Mutating a nanobody against an RNA-binding S4 domain-containing protein

The target is an RNA-binding S4 domain-containing protein from unclassified candidate division Zixibacteria.

Target sequence: MRIDRYLSVARIFKSRSLAAEAASSSMVYIDNMPAKPSKEVRAGMIVEIDTPRFYKKIRILLSPRGNVGKKEAAALFELMEERTKN

Starting nanobody, numbered sequentially: QLQLVESGGGLVQPGGSLRLSCEASGFTGTLDVMYWYRQAPGKQRELVAFILSDGKAYYADSVKGRFTISRDNAKNTVYLQMNSLRPEDTAIYYCVTLVFRGSTGNRYWGKGTPVTVSS

In silico complex, binder last:
């Protein structure tokens, strides 16, 4: 699954378009490297999302085949770090 | 205080089976998400499977078709039936639950039960 879809399915962004825009703007890092929206994700990867509104660091647990409910979405990753910004 | 206690680990030959159990205590009600994780020596911990309160289950690709996660909500107990075991399944297996506080969840970990698959 692409990182832009994953971040939307995991409900870190409200839409895939927002996730893709963030990745294209160098706001998304996978294993300390900037990620293009098309980067494929795997379990174990460390993802950092650093936007003007928030910072999140997650570890991917499972890449689902498609959309999931809210409780499943929260179970797909480990939240390692989170900070709200002004 | 929420505690998770795993049992059922041991030594087994390749191709064999084990059934792990994890009982949650110190929590009233039904836990939303229950997980099995594992950690082999020198490796990062990894997800094996998780199950929601409604019984919907999810599996890591490495265990699909061999392992079955199940739960008994009345007992707050989760199980892992492990069939067709392989040496690469050797690890400490951890029971984990996700408890939601509003929109975020906190993970609570058991102490683990060791599983060794060796001829």
């Amino acid at each position: 699954m692409r990182i832009d879809r994953y971040l939307s399915v995991a409900r870190i962004f409200k839409s895939r378009s927002l996730a893709a825009e963030a990745a294209s703007s160098s706001m998304v890092y996978i294993d300390n490297m900037p990620a293009k929206p098309s980067k494929e994700v795997r379990a174990g990867m460390i993802v950092e999302i650093d936007t003007p509104r928030f910072y999140k660091k997650i570890r991917i647990l499972l890449s689902p085949r498609g959309n999931v409910g809210k409780k499943e979405a929260a179970a797909l990753f480990e939240l390692m770090e989170e900070r709200t910004k002004n | 205080q929420l505690q998770l206690v795993e049992s059922g680990g041991g030594l087994v030959q390749p191709g064999g089976s084990l059934r792990l159990s994890c009982e949650a205590s110190g929590f009233t009600g039904t836990l939303d998400v229950m997980y099995w994780y594992r950690q082999a020596p020198g490796k990062q911990r990894e997800l094996v499977a998780f199950i929601l309160s409604d019984g919907k289950a999810y599996y890591a690709d490495s265990v699909k078709g061999r392992f079955t996660i199940s739960r008994d909500n009345a007992k707050n107990t989760v199980y892992l039936q492990m069939n067709s075991l392989r040496p690469e399944d050797t690890a400490i297996y951890y029971c984990v639950t996700l408890v939601f506080r509003g929109s975020t969840g906190n993970r609570y970990w058991g102490k683990g039960t060791p599983v060794t698959v060796s001829s």

Every structure and outcome here reflects a computed view of the interface rather than a laboratory measurement.

1. Following D32Q/Y58N, the binder is predicted to bind far more weakly than its parent, the best design so far. In CDR1, Gln32 trades a salt bridge to target Lys71 for a neutral hydrogen bond. In CDR2, Asn58 still hydrogen-bonds to target Glu72 but lacks the ring that lay against it. Either loss could matter, and the starting design remains the parent.

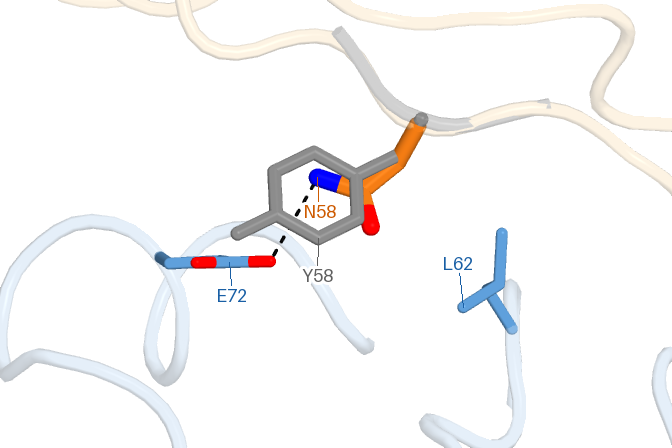
Y58N beside target Leu62 and Glu72, with the old side chain gray, the new one orange and target residues blue. Only one of the repeated predictions is pictured each time, with dashes for its possible hydrogen bonds; some don't hold up in repeat predictions, and the text doesn't count them.

2. With V33H/Y35L, predicted binding is stronger than the parent's. Binder Val33 and Tyr35 both rested on target Ala75. Leu35 only grazes it, but His33 lies against target Lys71 and hydrogen-bonds to its backbone, while binder Phe50 gains contact with target Glu72. A hydrogen bond that valine's side chain cannot make plausibly outweighs the lost packing. Both mutations are carried forward.

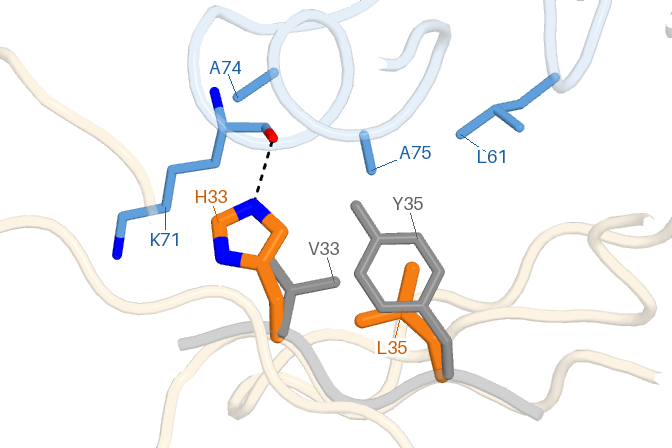
V33H/Y35L with target Leu61, Lys71, Ala74 and Ala75.

3. When L52W/R107Y is introduced, the modelled complex is much weaker and has no reliable arrangement. In the parent, Leu52 touches target Glu72, and Arg107 in CDR3 lies on target Glu78 and hydrogen-bonds to the target's Phe77 backbone. Tryptophan may be too bulky, or tyrosine a poor substitute for a flexible, positive side chain. Neither is kept.

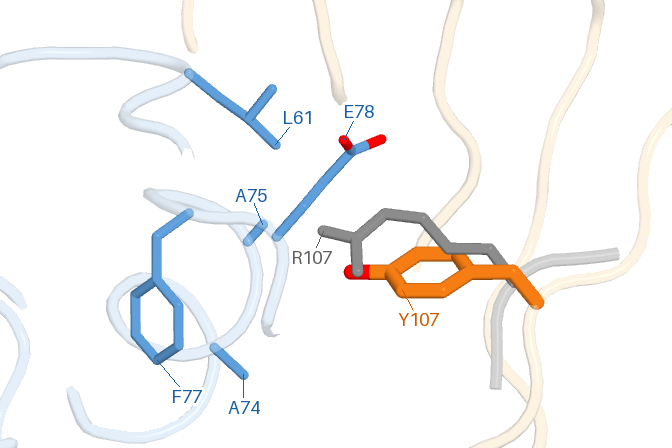
R107Y overlaid on the parent's pose, near target Phe77 and Glu78.

4. Following D32E/G105P, the binder is expected to bind more strongly. Glu32 keeps the packing and salt bridge that aspartate made with target Lys71, and neither glycine nor proline at binder position 105 makes a steady contact. The contacts therefore do not explain the gain, although longer reach or a stiffer CDR3 could contribute. This design becomes the parent.

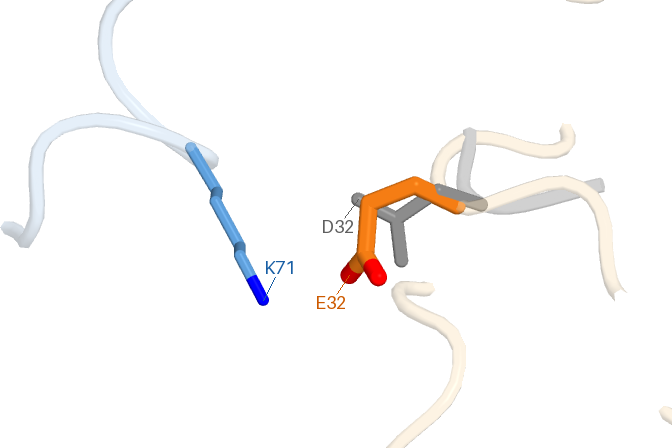
D32E beside target Lys71.

5. The F50R/P105R variant is predicted to bind far more weakly than the parent and cannot be placed with confidence. Binder Phe50 sits against target Leu62, Glu72 and Ala75, whereas Pro105 has no steady partner. Arginine might seem a good match for the glutamate, but it would also put a charge against two nonpolar side chains. The parent stands.

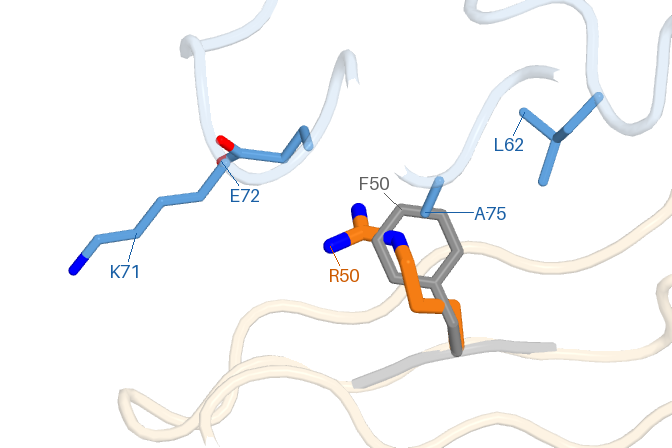
F50R overlaid on the parent's pose, among target Leu62, Glu72 and Ala75.

6. When F50P/R107N is introduced, the computed complex is much weaker, with no dependable geometry. Proline removes the binder's ring from target Leu62, Glu72 and Ala75 and may distort the backbone. Asparagine is probably too short to reach the target's Phe77 backbone as Arg107 does. Both mutations are dropped.

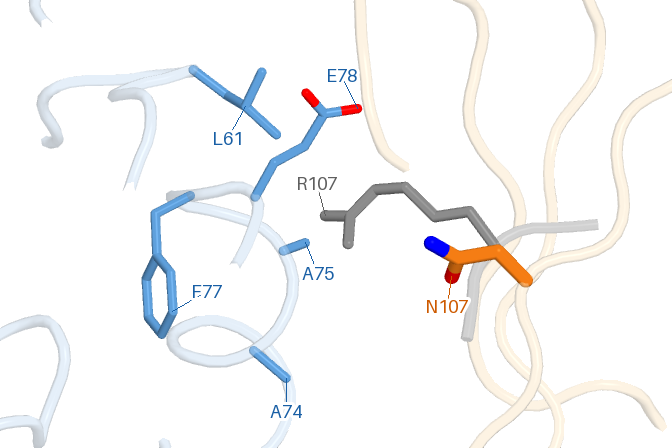
R107N overlaid on the parent's pose, near target Phe77 and Glu78.

7. Following L98F/R107I, predicted binding weakens, and the nanobody docks differently. Binder Leu98 covered target Ala74 and Ala75, but Phe98 meets target Leu62 instead. Ile107 gives up arginine's contacts with target Phe77 and Glu78 and just brushes Ala75. Extra bulk and a lost hydrogen bond may together dislodge CDR3. The parent is retained.

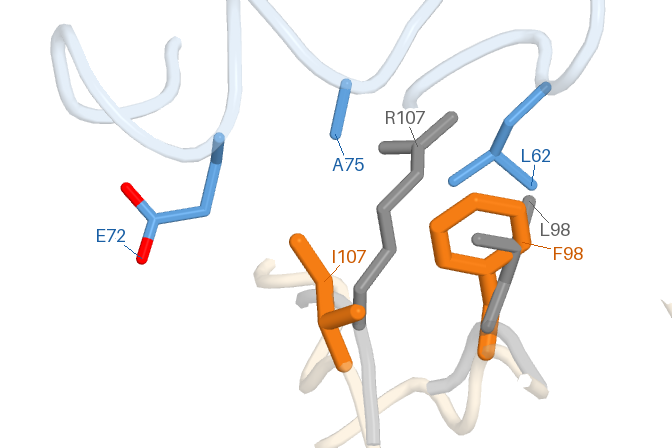
L98F/R107I with target Leu62, Glu72 and Ala75, the parent overlaid on the variant's pose.

8. With E32D/K56R/F100Y/P105L, the binder is expected to bind more weakly than the parent. Asp32 keeps the salt bridge to target Lys71, and Arg56 adds one to target Glu72. However, binder positions 98 and 100 both lose their packing against target Ala74, which Leu105 only skims. The added charge pair seems not to repay this loss, and the set is discarded.

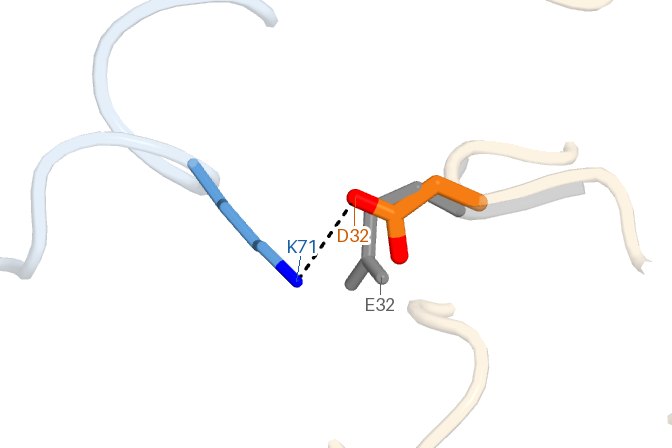
E32D beside target Lys71.

9. When H33V/L35Y/Y58R/N106Y is introduced, the modelled complex is weaker. Arg58 forms a salt bridge with target Glu72, Tyr35 regains target Ala75 and Pro105 reaches target Leu79, while Tyr106 finds no steady partner. Against these gains, the binder loses His33's hold on target Lys71 and the packing of Leu98 and Phe100 on target Ala74. The losses probably dominate, and the parent is unchanged.

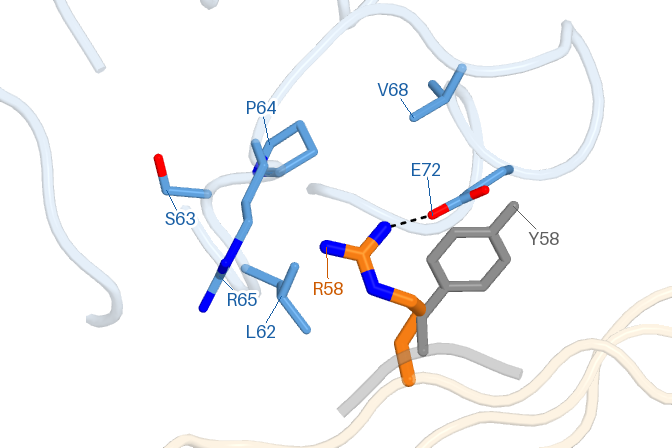
Y58R with target Leu62, Arg65, Val68 and Glu72.

10. Following F50Y/K56T/Y58R/R107H, the binder is predicted to bind more strongly. Tyr50 preserves the ring's contacts and adds a hydrogen bond to target Glu72. Arg58 forms a salt bridge with that glutamate and lies along target Leu62, while Thr56 stays marginal. His107 loses the hydrogen bond to target Phe77 but still touches Glu78, and binder Pro105 now rests on that phenylalanine. Better pairing around target Glu72 is a likely explanation, though no mutation is isolated. All four enter the parent.

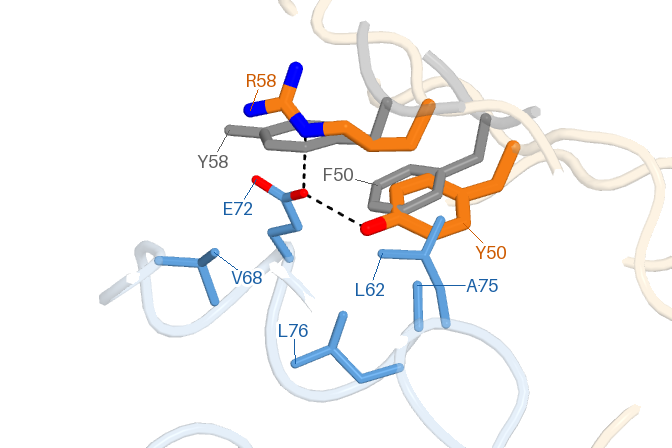
F50Y/Y58R among target Leu62, Glu72, Ala75 and Leu76.

11. The Y50V/Y59L variant has a far lower predicted affinity than the parent. Val50 scarcely reaches target Leu62 and Ala75 and loses Glu72 altogether. Binder position 59 only grazes target Leu62 before and after, so the missing ring and hydroxyl at position 50 are the likelier cause. Neither mutation is kept.

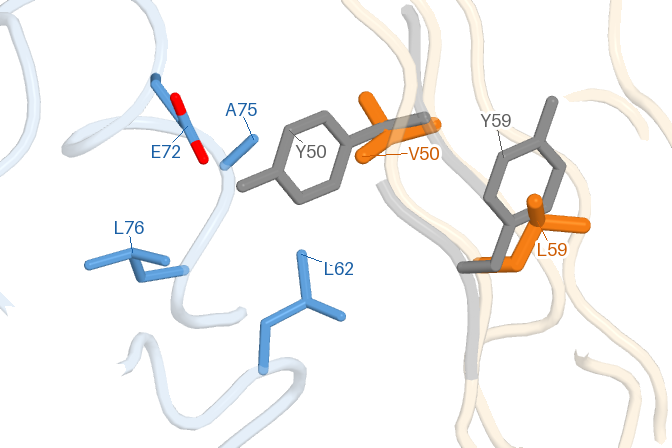
Y50V/Y59L with target Leu62, Glu72, Ala75 and Leu76.

12. When E32D/H33V/T56K/P105Q is introduced, the computed complex is much weaker and its arrangement uncertain. In the parent, Glu32 and His33 both grip target Lys71, Thr56 hardly meets target Glu72, and Pro105 lies on target Phe77. Valine cannot supply histidine's hydrogen bond, and glutamine may loosen CDR3, but there are no reliable new contacts to confirm either idea. The parent stays.

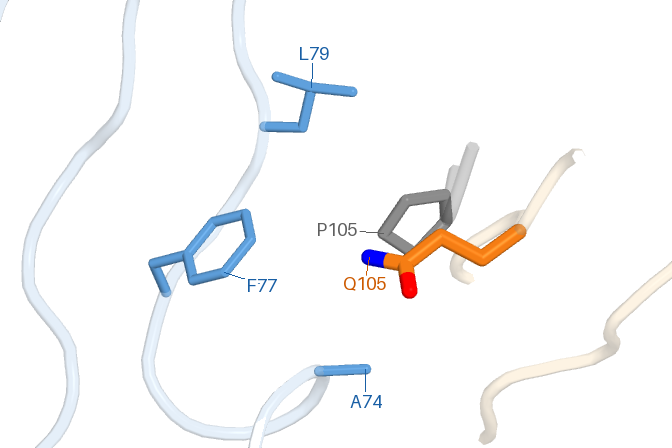
P105Q near target Ala74, Phe77 and Leu79.

13. Following T56D/L98I/T104N/P105I, predicted binding is far weaker, and no trustworthy pose emerges. The parent's Leu98 touches target Ala74, its Thr104 hydrogen-bonds to target Glu82, and its Pro105 meets target Phe77. Changing all three may reshape CDR3, while Asp56 could bring a repelling charge near target Glu72. None is carried forward.

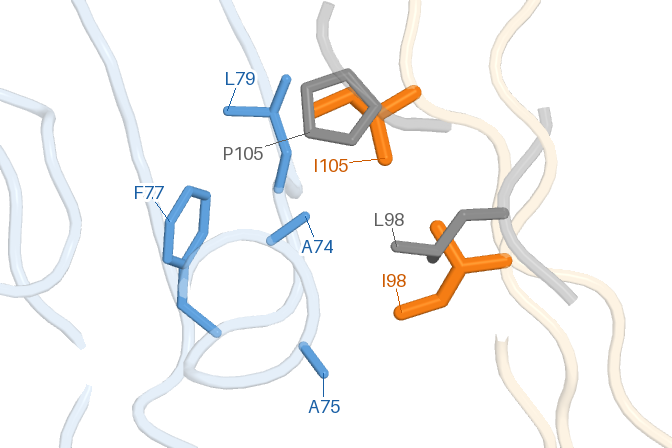
L98I/P105I with target Ala74, Ala75, Phe77 and Leu79.

14. With E32D/R58H, the binder is expected to bind much more weakly than the parent, and its placement is unresolved. Histidine is shorter than arginine and mostly neutral, so it probably forfeits the salt bridge to target Glu72. Asp32 pairs with target Lys71 in earlier designs, which makes binder position 58 the stronger suspect. Both mutations are dropped.

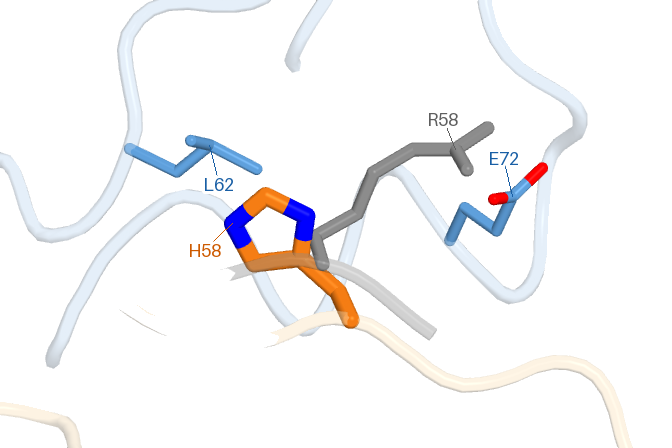
R58H beside target Leu62 and Glu72.

15. When Y50L/Y59M is introduced, the modelled complex is weaker. Leu50 holds on to target Leu62 but loses Glu72 and Ala75, although binder Leu98 picks up the alanine. Met59 remains peripheral. The drop is smaller than in trial 11, perhaps because leucine fills more of the ring's space than valine does. The parent is retained.

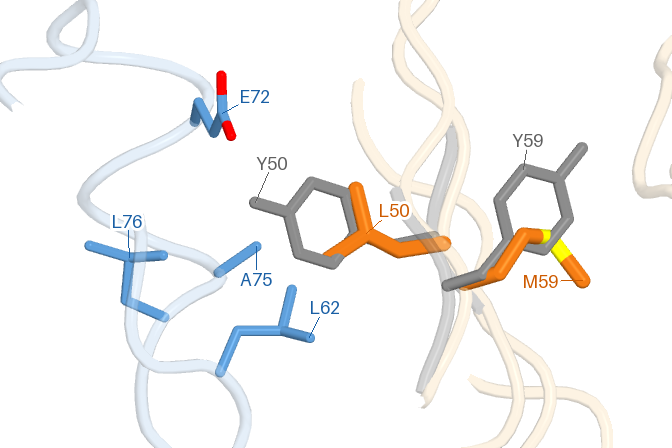
Y50L/Y59M with target Leu62, Glu72, Ala75 and Leu76.

16. Following T104L/H107R, the binder is predicted to bind more weakly. Arg107 recovers its hydrogen bond to the target's Phe77 backbone, but Leu104 offers target Glu82 only packing in place of a hydrogen bond. Elsewhere, binder Tyr37 loses its hydrogen bond to target Glu78, and Tyr50 and Arg58 come away from target Leu62. One restored bond apparently cannot cover these losses, so the parent stands.

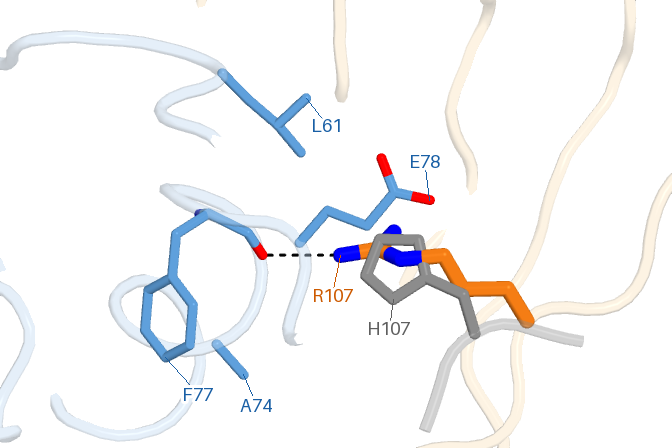
H107R with target Leu61, Ala74, Phe77 and Glu78.

17. The Y50W/F100V variant is computed to bind far more weakly than the parent, with no convincing docking. Tryptophan is aromatic, but it lacks the hydroxyl that Tyr50 offers target Glu72 and may not fit beside target Leu62 and Ala75. Valine may also fall short of target Ala74, which binder Phe100 covers. Neither mutation is kept.

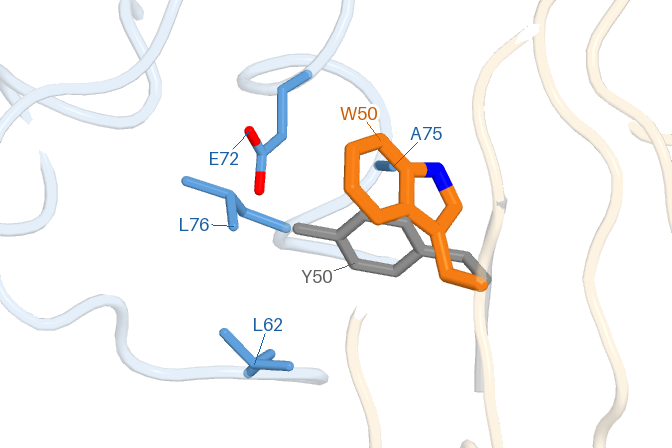
Y50W overlaid on the parent's pose, among target Leu62, Glu72 and Ala75.

18. When R58Y/Y59T is introduced, the predicted complex is much weaker. Tyr58 touches target Leu62 but no longer engages Glu72, and Thr59 makes no steady contact. Binder Leu52 also loses target Glu72, Tyr50 loses target Leu62, and Tyr37 loses its hydrogen bond to target Glu78. Tyr58 does reach the target's Glu72 in the starting design, so restoring a residue need not restore its contacts. The parent is unchanged.

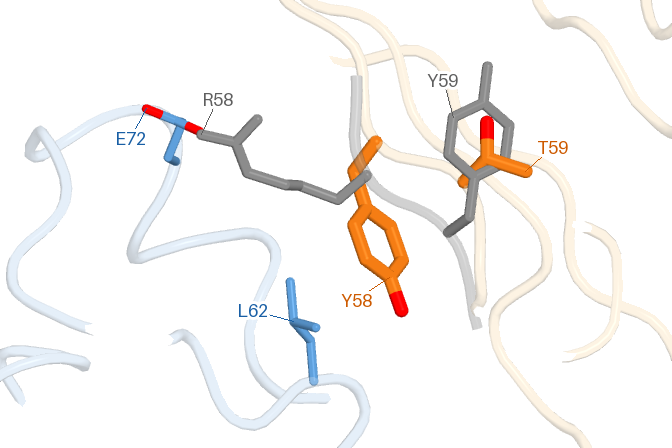
R58Y/Y59T beside target Leu62 and Glu72.

The best design overall comes from trial 10 and carries D32E/V33H/Y35L/F50Y/K56T/Y58R/G105P/R107H. Its interface is modelled with confidence, and it is predicted to bind far more strongly than the starting nanobody.

Final sequence: QLQLVESGGGLVQPGGSLRLSCEASGFTGTLEHMLWYRQAPGKQRELVAYILSDGTARYADSVKGRFTISRDNAKNTVYLQMNSLRPEDTAIYYCVTLVFRGSTPNHYWGKGTPVTVSS

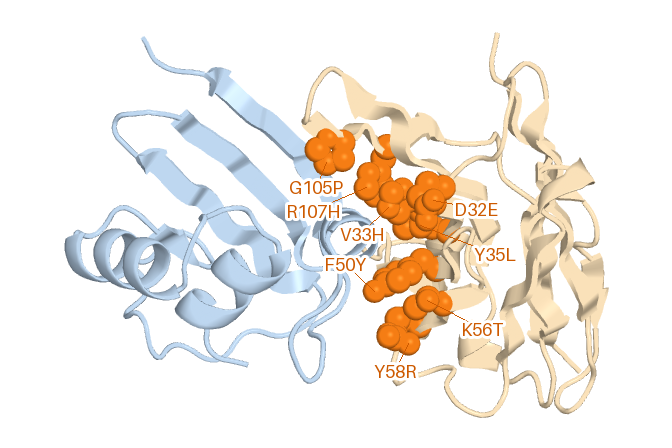
The final complex, with the target pale blue, the binder pale orange and side chains that differ from the start as orange spheres.

The predictions favor a binder that meets the target's helical Lys71 and Glu72 with both opposite charges and hydrogen bonds. For Lys71, that means an acidic residue at binder position 32, glutamate in the best design, alongside His33. For Glu72, it means binder Tyr50 and Arg58, which also cover target Leu62. Because the mutations always come in groups, these preferences are inferences.

In CDR3, the predictions favor nonpolar Leu98 and Phe100 over target Ala74, Pro105 against target Phe77, and a small hydrogen-bonding residue, Thr104, at target Glu82. Binder position 107 accommodates histidine or arginine beside target Glu78. The framework's Tyr37 and Arg45 also engage that glutamate, and its Leu47 covers target Leu61 and Leu62, though no trial mutates these three.

The predictions disfavor designs that put an aliphatic, charged or oversized residue at binder position 50, give up His33 or Arg58, or uncover target Ala74. A new salt bridge is not expected to be enough when nearby packing is lost with it.